The surface this binder covers on LolD 1, a lipoprotein-releasing system ATP-binding protein from Rhodopseudomonas palustris, runs from a polar patch, across a stretch of aromatic side chains, to a hydrophobic helix and an arginine-bearing loop. The binder is a 74-residue minibinder that lays two helices over it.

Target sequence: MADVLKLDGIRKSYNVGTPVETEVLHGIDLTMQRGDFLALMGPSGSGKSTLLNIIGLLDRPTGGRLLINGEDTGQLSDSALTHLRGHAIGFVFQYHYLISAFTARENVMMPMLVDRGRPDAAMEKRADELLDRVGLSRWRNNSATNMSGGQQQRVAVARALAMDPDLVLADEPTGNLDTKSANDVFELMRQINRERGTTFLLVTHNDDLAERCDRIVRVVDGKIAG

Starting binder sequence: GPELSEEEEEELQEERDQAGRPYGFAKEWLDAFEEYLKDELESGEASEEDIEEDRKNVEQLQKILAQLEARMNQ

Structure prediction before any mutation:
């Protein structure tokens, strides 16, 4: 069975061909299997953010290979890469970026609208199922402004699952939440991972949360440490 | 030249990256919803209240994009 994610000697340089050319990633090897729940850590300036952008298909490496479900992304056109990102990768951001005038349901539907062009009953049903999964069935018709920060982040988790992605990238997903809400959102993602087998890559500075993941990958000076 | 310390420059770049990741998604969401609104207007099936609500929702997406763009370019 193919790895969900495979990085094979990934390198990234900026300002290539100029006097200020700088290599930030120096040969990253990383694999993730379906169902993994992995923490990614590293200090400021380690290359962690660059690595997250590459894994998220938001930026291309300058060397090495990145495979999603065995498909070499370096062979894809920009439009094919965008399509792959929309289907294979779900994102949870540090700030939720919910549309404040939209209901929870409408926010969850947005990735499906991008893919299919029009809302329909199947999208609404999918959104309702996802909101039930994140414990917000009774809130599906609430606007984002009528929800707590923890509830808003739970809607963002449901939105990340909308296209049934192979991998969910969570970029400091609890960083703007109080301790109790942060733990609740982390446990929600862990429950989804355990019950549905959804693969998660969690980028965090929180040692307690990282220790509760299946393993910790540390990036230091553009390399996997240790 | 920069007037920030090396540590401050790294923190600023982290803020740009934090905004850059959601920006592309928000842009795709806005484009899709604008196309949906166009279809509503052309069909003539939506009420005036629904169309006005959808216009306000487009404006909210535009504000989100503007905020992200400002953070990306700081």
């Amino acid at each position: 069975m193919a790895d969900v994610l495979k990085l094979d000697g990934i390198r990234k340089s900026y300002n290539v061909g100029t006097p200020v050319e700088t290599e930030v990633l120096h040969g990253i090897d990383l694999t993730m299997q379906r169902g993994d729940f992995l923490a990614l850590m590293g200090p400021s300036g380690s290359g962690k953010s660059t690595l997250l952008n590459i894994i998220g298909l938001l930026d291309r490496p300058t060397g090495g290979r990145l495979l999603i479900n065995g498909e070499d992304t370096g062979q894809l056109s920009d439009s094919a890469l965008t399509h792959l990102r929309g289907h294979a990768i779900g994102f949870v951001f540090q700030y939720h970026y919910l549309i404040s005038a939209f209901t929870a349901r409408e926010n969850v539907m947005m990735p499906m609208l991008v893919d299919r062009g029009r809302p329909d009953a199947a999208m609404e049903k999918r959104a309702d199922e996802l909101l039930d999964r994140v414990g917000l069935s009774r809130w599906r018709n609430n606007s984002a402004t009528n929800m707590s920060g923890g509830q808003q982040q739970r809607v963002a988790v449901a939105r990340a699952l909308a296209m049934d992605p192979d991998l969910v990238l969570a970029d400091e997903p609890t960083g703007n939440l109080d301790t109790k809400s942060a733990n609740d959102v982390f446990e929600l993602m862990r429950q989804i991972n355990r019950e549905r087998g959804t693969t998660f890559l969690l980028v965090t500075h929180n040692d307690d949360l990282a220790e509760r993941c299946d393993r910790i990958v540390r990036v230091v000076d553009g390399k996997i440490a240790g | 030249g920069p007037e920030l310390s090396e540590e401050e420059e790294e923190e600023l770049q982290e803020e740009r990256d934090q905004a850059g990741r959601p920006y592309g998604f928000a842009k795709e969401w806005l484009d899709a919803f604008e196309e949906y609104l166009k279809d509503e207007l052309e069909s003539g099936e939506a009420s005036e209240e629904d169309i006005e609500e959808d216009r306000k929702n487009v404006e909210q997406l535009q504000k989100i994009l503007a905020q992200l763009e400002a953070r990306m370019n700081q």

All structures and effects here come from comparing computed models of the complex, and none is measured. Each mutant is made from the best design so far, called the baseline, and compared with it.

With E10A and F25M together, predicted binding is essentially unchanged. Both sit on the binder's first helix. Glu10 rests against the target's Gly45, which alanine only grazes. Phe25 lies on the target's Arg85, Phe91 and Phe93, and methionine keeps just Phe93. The lost packing may be dispensable, or the edits may offset each other. Neither is kept.

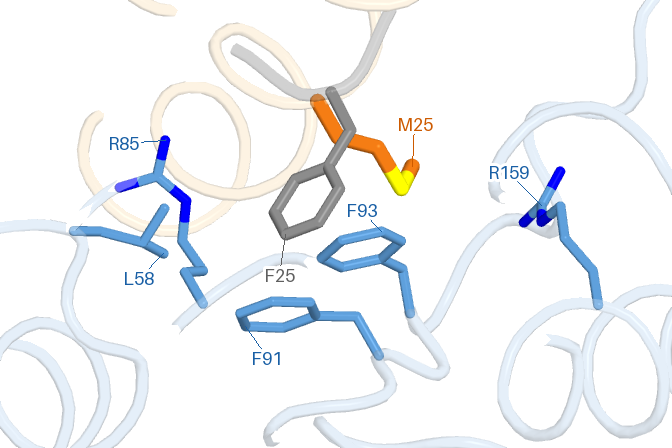
F25M beside the target's Arg85, Phe91 and Phe93, with the old side chain gray, the new one orange and target residues blue. Dashes in these pictures mark polar contacts in a single prediction; the text goes by what most predictions agree on, which may be fewer bonds.

P22A makes predicted binding slightly stronger. Alanine touches the same target residues as proline, Phe93 and Tyr97, while the binder's Gln18 gains contact with the target's Gln94. Proline lacks the backbone NH that a helix uses for hydrogen bonding, so the benefit may come from a more regular first helix. This mutant becomes the baseline.

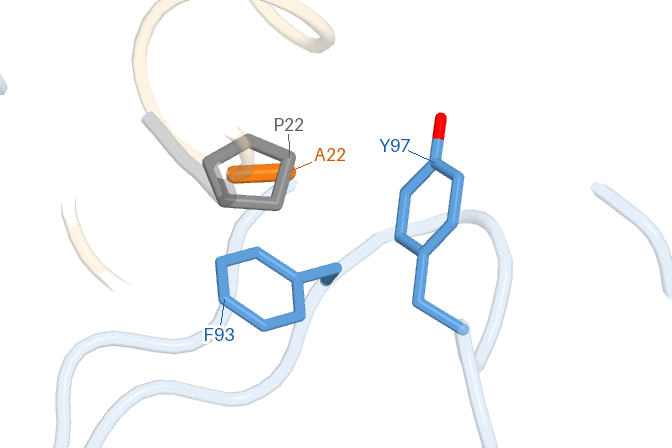
P22A with the target's Phe93 and Tyr97.

F25V is predicted to boost binding greatly. Valine gives up the ring's contacts with the target's Leu58 and Arg85 but stays on Phe91 and Phe93. Farther along, the binder's Trp29 reaches the target's Pro111, and its Tyr36 hydrogen-bonds to the backbone of target Val114. A compact side chain plausibly lets the whole helix settle better, despite touching less itself. The edit is carried forward.

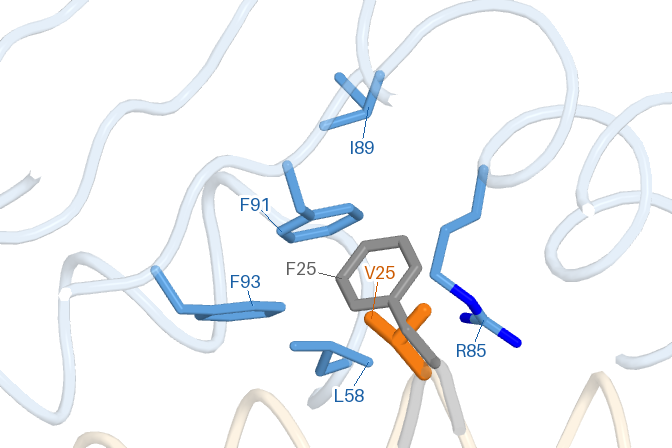
F25V among the target's Leu58, Arg85, Phe91 and Phe93.

D54T, on the second helix, leaves predicted binding about the same. The aspartate's salt bridge to the target's Arg118 gives way to a hydrogen bond from threonine, which suggests that a neutral polar partner suffices here. The baseline keeps Asp54.

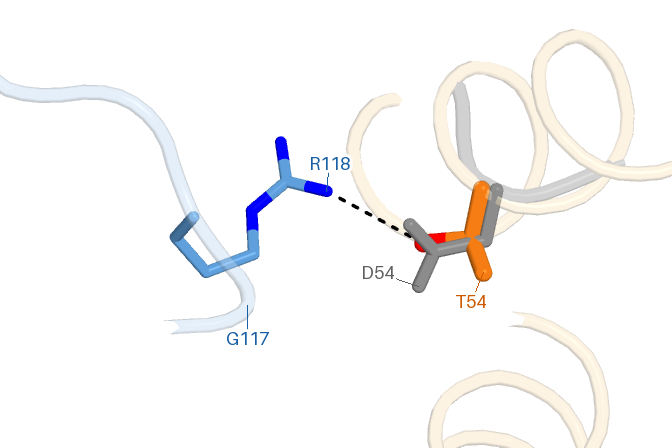
D54T near the target's Gly117 and Arg118.

Y36W is expected to reduce affinity. The binder's Tyr36 hydrogen-bonds to the target backbone at Val114 and Asp115, whereas tryptophan leans on the target's Arg116 and Gly117 without those bonds. The larger ring probably cannot make up for the missing hydroxyl, and tyrosine stays.

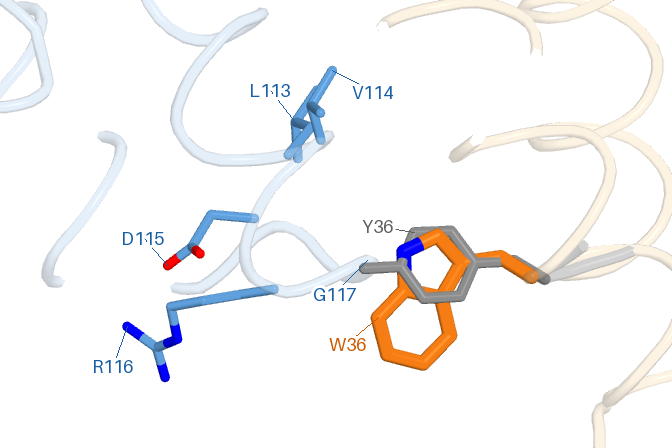
Y36W alongside the target segment from Leu113 to Gly117.

Predicted binding is much weaker with V25M. Valine touches both Phe91 and Phe93 of the target, but methionine holds only Phe91, and the binder's Gln18 and Trp29 lose their packing against target Gln94 and Pro111, respectively. In this baseline, the longer side chain may disturb how the helix sits. Valine is retained.

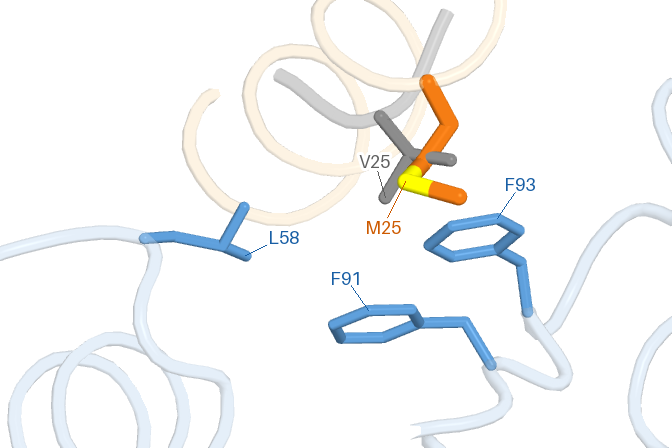
V25M with the target's Leu58, Phe91 and Phe93.

W29M makes little difference to predicted binding. On the first helix, Trp29 spans the target's Met110, Pro111, Val114 and Arg159. Methionine still covers Met110 and Val114, so a flexible hydrophobic side chain appears able to stand in for the ring. The baseline is unchanged.

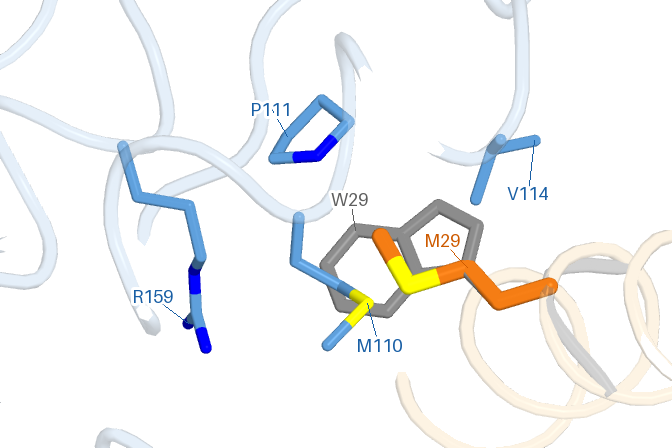
W29M facing the target's Met110, Pro111, Val114 and Arg159.

At the same position, W29D is expected to hurt slightly. Of tryptophan's partners on the target, aspartate retains only Val114, and a short, charged group is likely a poor match for this largely nonpolar patch. New hydrogen bonds elsewhere, including one from the binder's Glu15 to the target's Tyr95, may soften the loss. Trp29 remains in the binder.

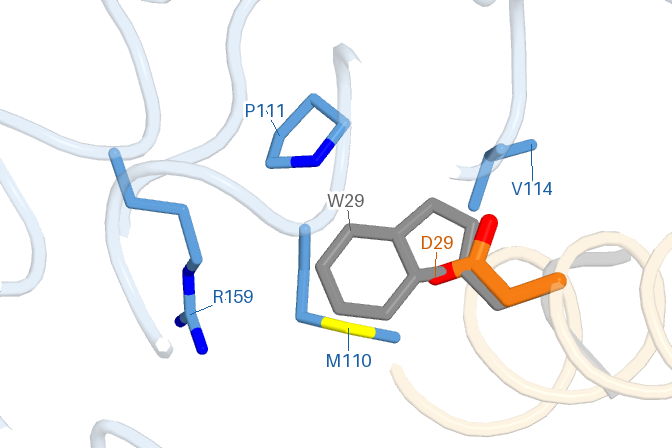
W29D facing the target's Met110, Pro111, Val114 and Arg159.

Predicted binding holds steady with R71I. Near the end of the second helix, arginine lies against the target's Tyr95 and Tyr97, while isoleucine merely brushes Tyr97. Either that packing matters little or the binder's Glu15, which now engages target Tyr95, compensates. The edit is set aside.

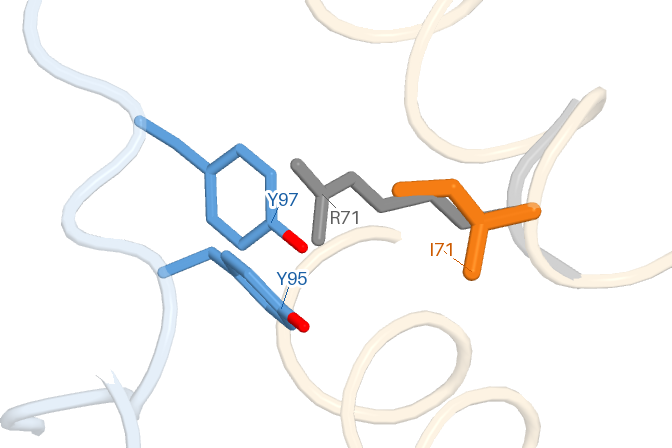
R71I near the target's Tyr95 and Tyr97.

Together, Q60V and Q67W are predicted to diminish binding sharply. On the second helix, Gln60 contacts the target's Ile99 and Phe102, and valine keeps only Ile99. Trp67 settles on the target's Tyr97, which glutamine hardly reached. The first helix changes too, with Tyr36 trading its backbone partner on the target from Asp115 to Gly117 and Phe33 leaving target Val114. The binder may have shifted, but the loss cannot be assigned to either edit alone. Both are dropped.

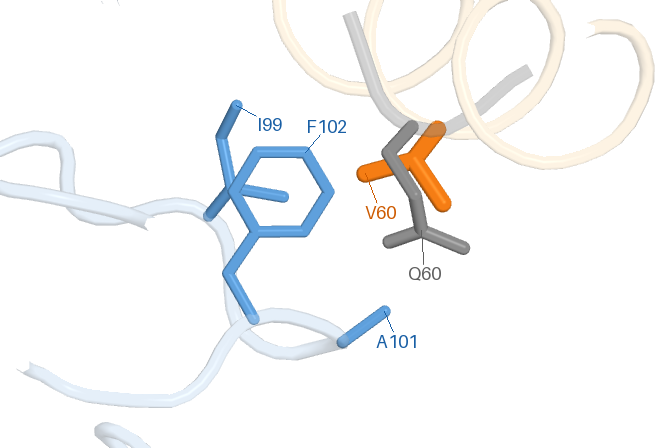
Q60V with the target's Ile99, Ala101 and Phe102.

Pairing E28D with E53F is expected to enhance affinity slightly. The binder's Asp28 preserves the salt bridge to the target's Arg85 but no longer touches Thr82. On the second helix, Phe53 exchanges a salt bridge with the target's Arg118 for packing against Leu113, Arg118 and Pro119. Covering that nonpolar surface could explain the gain, although the edits were not tested separately. Both enter the baseline.

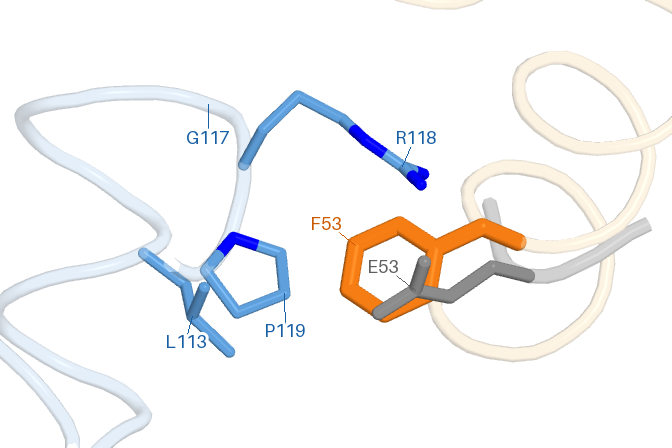
E53F beside the target's Leu113, Arg118 and Pro119.

When V25M is made on this new baseline, predicted binding is about the same. Methionine now touches both Phe91 and Phe93 of the target, as valine does. That may be why the earlier penalty is absent, though the contacts do not show why it fits differently. An edit's effect can evidently depend on the rest of the sequence. The binder keeps Val25.

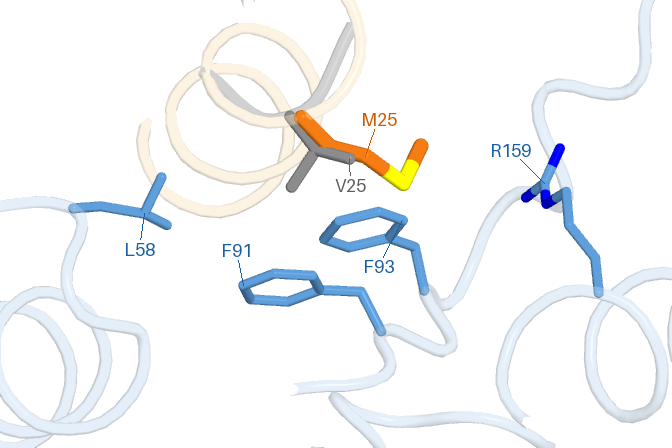
V25M with the target's Leu58, Phe91, Phe93 and Arg159.

E10Y is expected neither to help nor to hurt. Early in the first helix, tyrosine keeps glutamate's contact with the target's Ser44 and adds Pro43, while the binder's Glu14 loses its hydrogen bond to target His205. Extra packing at this edge seems to bring no net benefit, and the edit is not adopted.

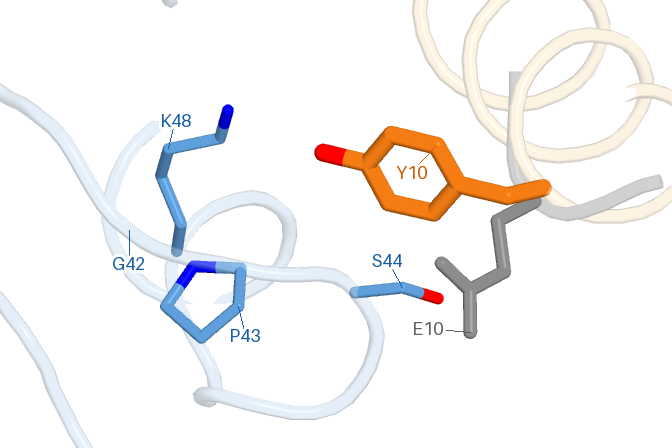
E10Y near the target's Gly42, Pro43, Ser44 and Lys48.

A22K reduces predicted binding. Lysine maintains alanine's contacts with the target's Phe93 and Tyr97 and even adds a hydrogen bond to the backbone of Tyr95, but the binder's Ile64 comes away from target Tyr97. Fitting a long, charged side chain among these rings probably costs more than the new bond returns. Alanine stays.

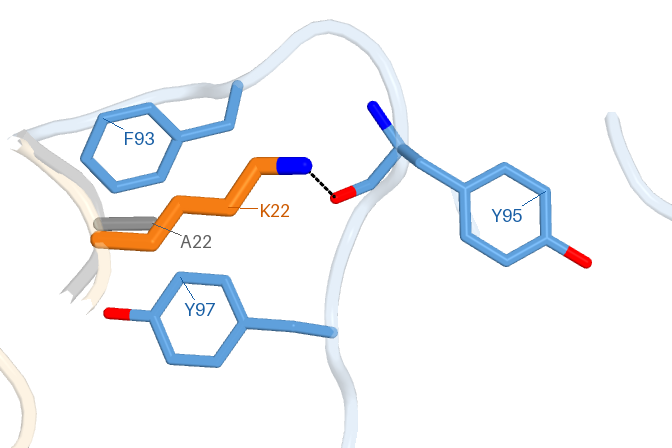
A22K among the target's Phe93, Tyr95 and Tyr97.

Combining E15L and F53W gives slightly weaker predicted binding. The binder's Glu15 has no lasting contact, and leucine only skims the target's Gln94 and Tyr95. Tryptophan covers the same target residues as Phe53, namely Leu113, Arg118 and Pro119, while the binder's Tyr36 loses its packing on target Val114 and its bond to Asp115. Crowding by the larger ring is possible, but either edit could be responsible, and neither is kept.

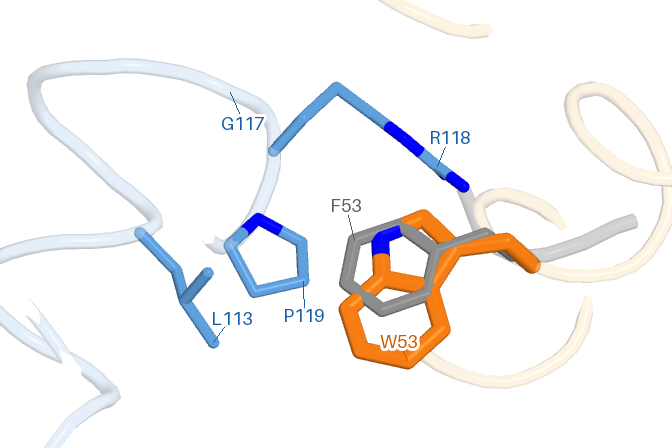
F53W beside the target's Leu113, Arg118 and Pro119.

The best design overall carries P22A, F25V, E28D and E53F. Its predicted binding is far stronger than that of the starting binder, and its interface is modelled with confidence.

Final binder sequence: GPELSEEEEEELQEERDQAGRAYGVAKDWLDAFEEYLKDELESGEASEEDIEFDRKNVEQLQKILAQLEARMNQ

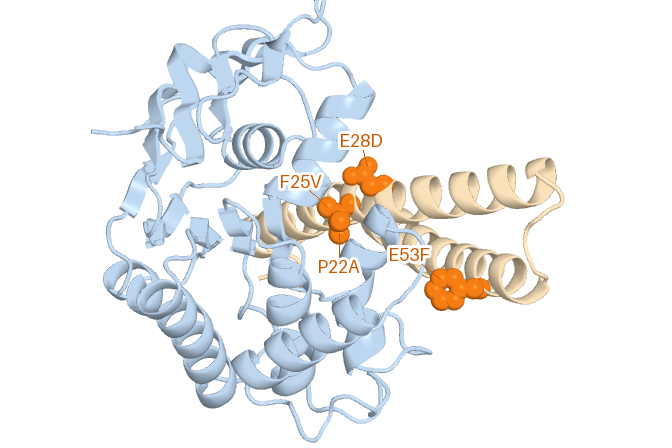
The final complex, with the target pale blue, the binder pale orange and side chains that differ from the start as orange spheres.

The predictions favor a binder whose first helix presents small nonpolar side chains to the target's aromatic center, with Ala22 and Val25 against the patch formed by Phe91, Phe93 and Tyr97. On one side, the binder's Asp17, Gln18 and Arg21 form a polar network with the target's Ser49, Asn53 and Asp171, though these positions were never varied. On the other, the favored binder has an acidic residue at 28 for target Arg85, a hydrophobic one at 29 for Met110 and Val114, and tyrosine at 36 to bond with the target backbone. Its second helix offers Phe53 to the target's Leu113, Arg118 and Pro119, and Gln60 to Ile99 and Phe102. Binder positions 10, 54 and 71 tolerate the edits tried.

The models argue against proline or lysine at binder position 22, phenylalanine at 25, aspartate at 29 and tryptophan at 36, as well as the pairs Q60V with Q67W and, more mildly, E15L with F53W. Methionine at 25 is tolerated in one setting and costly in another, which makes compact valine the safer choice.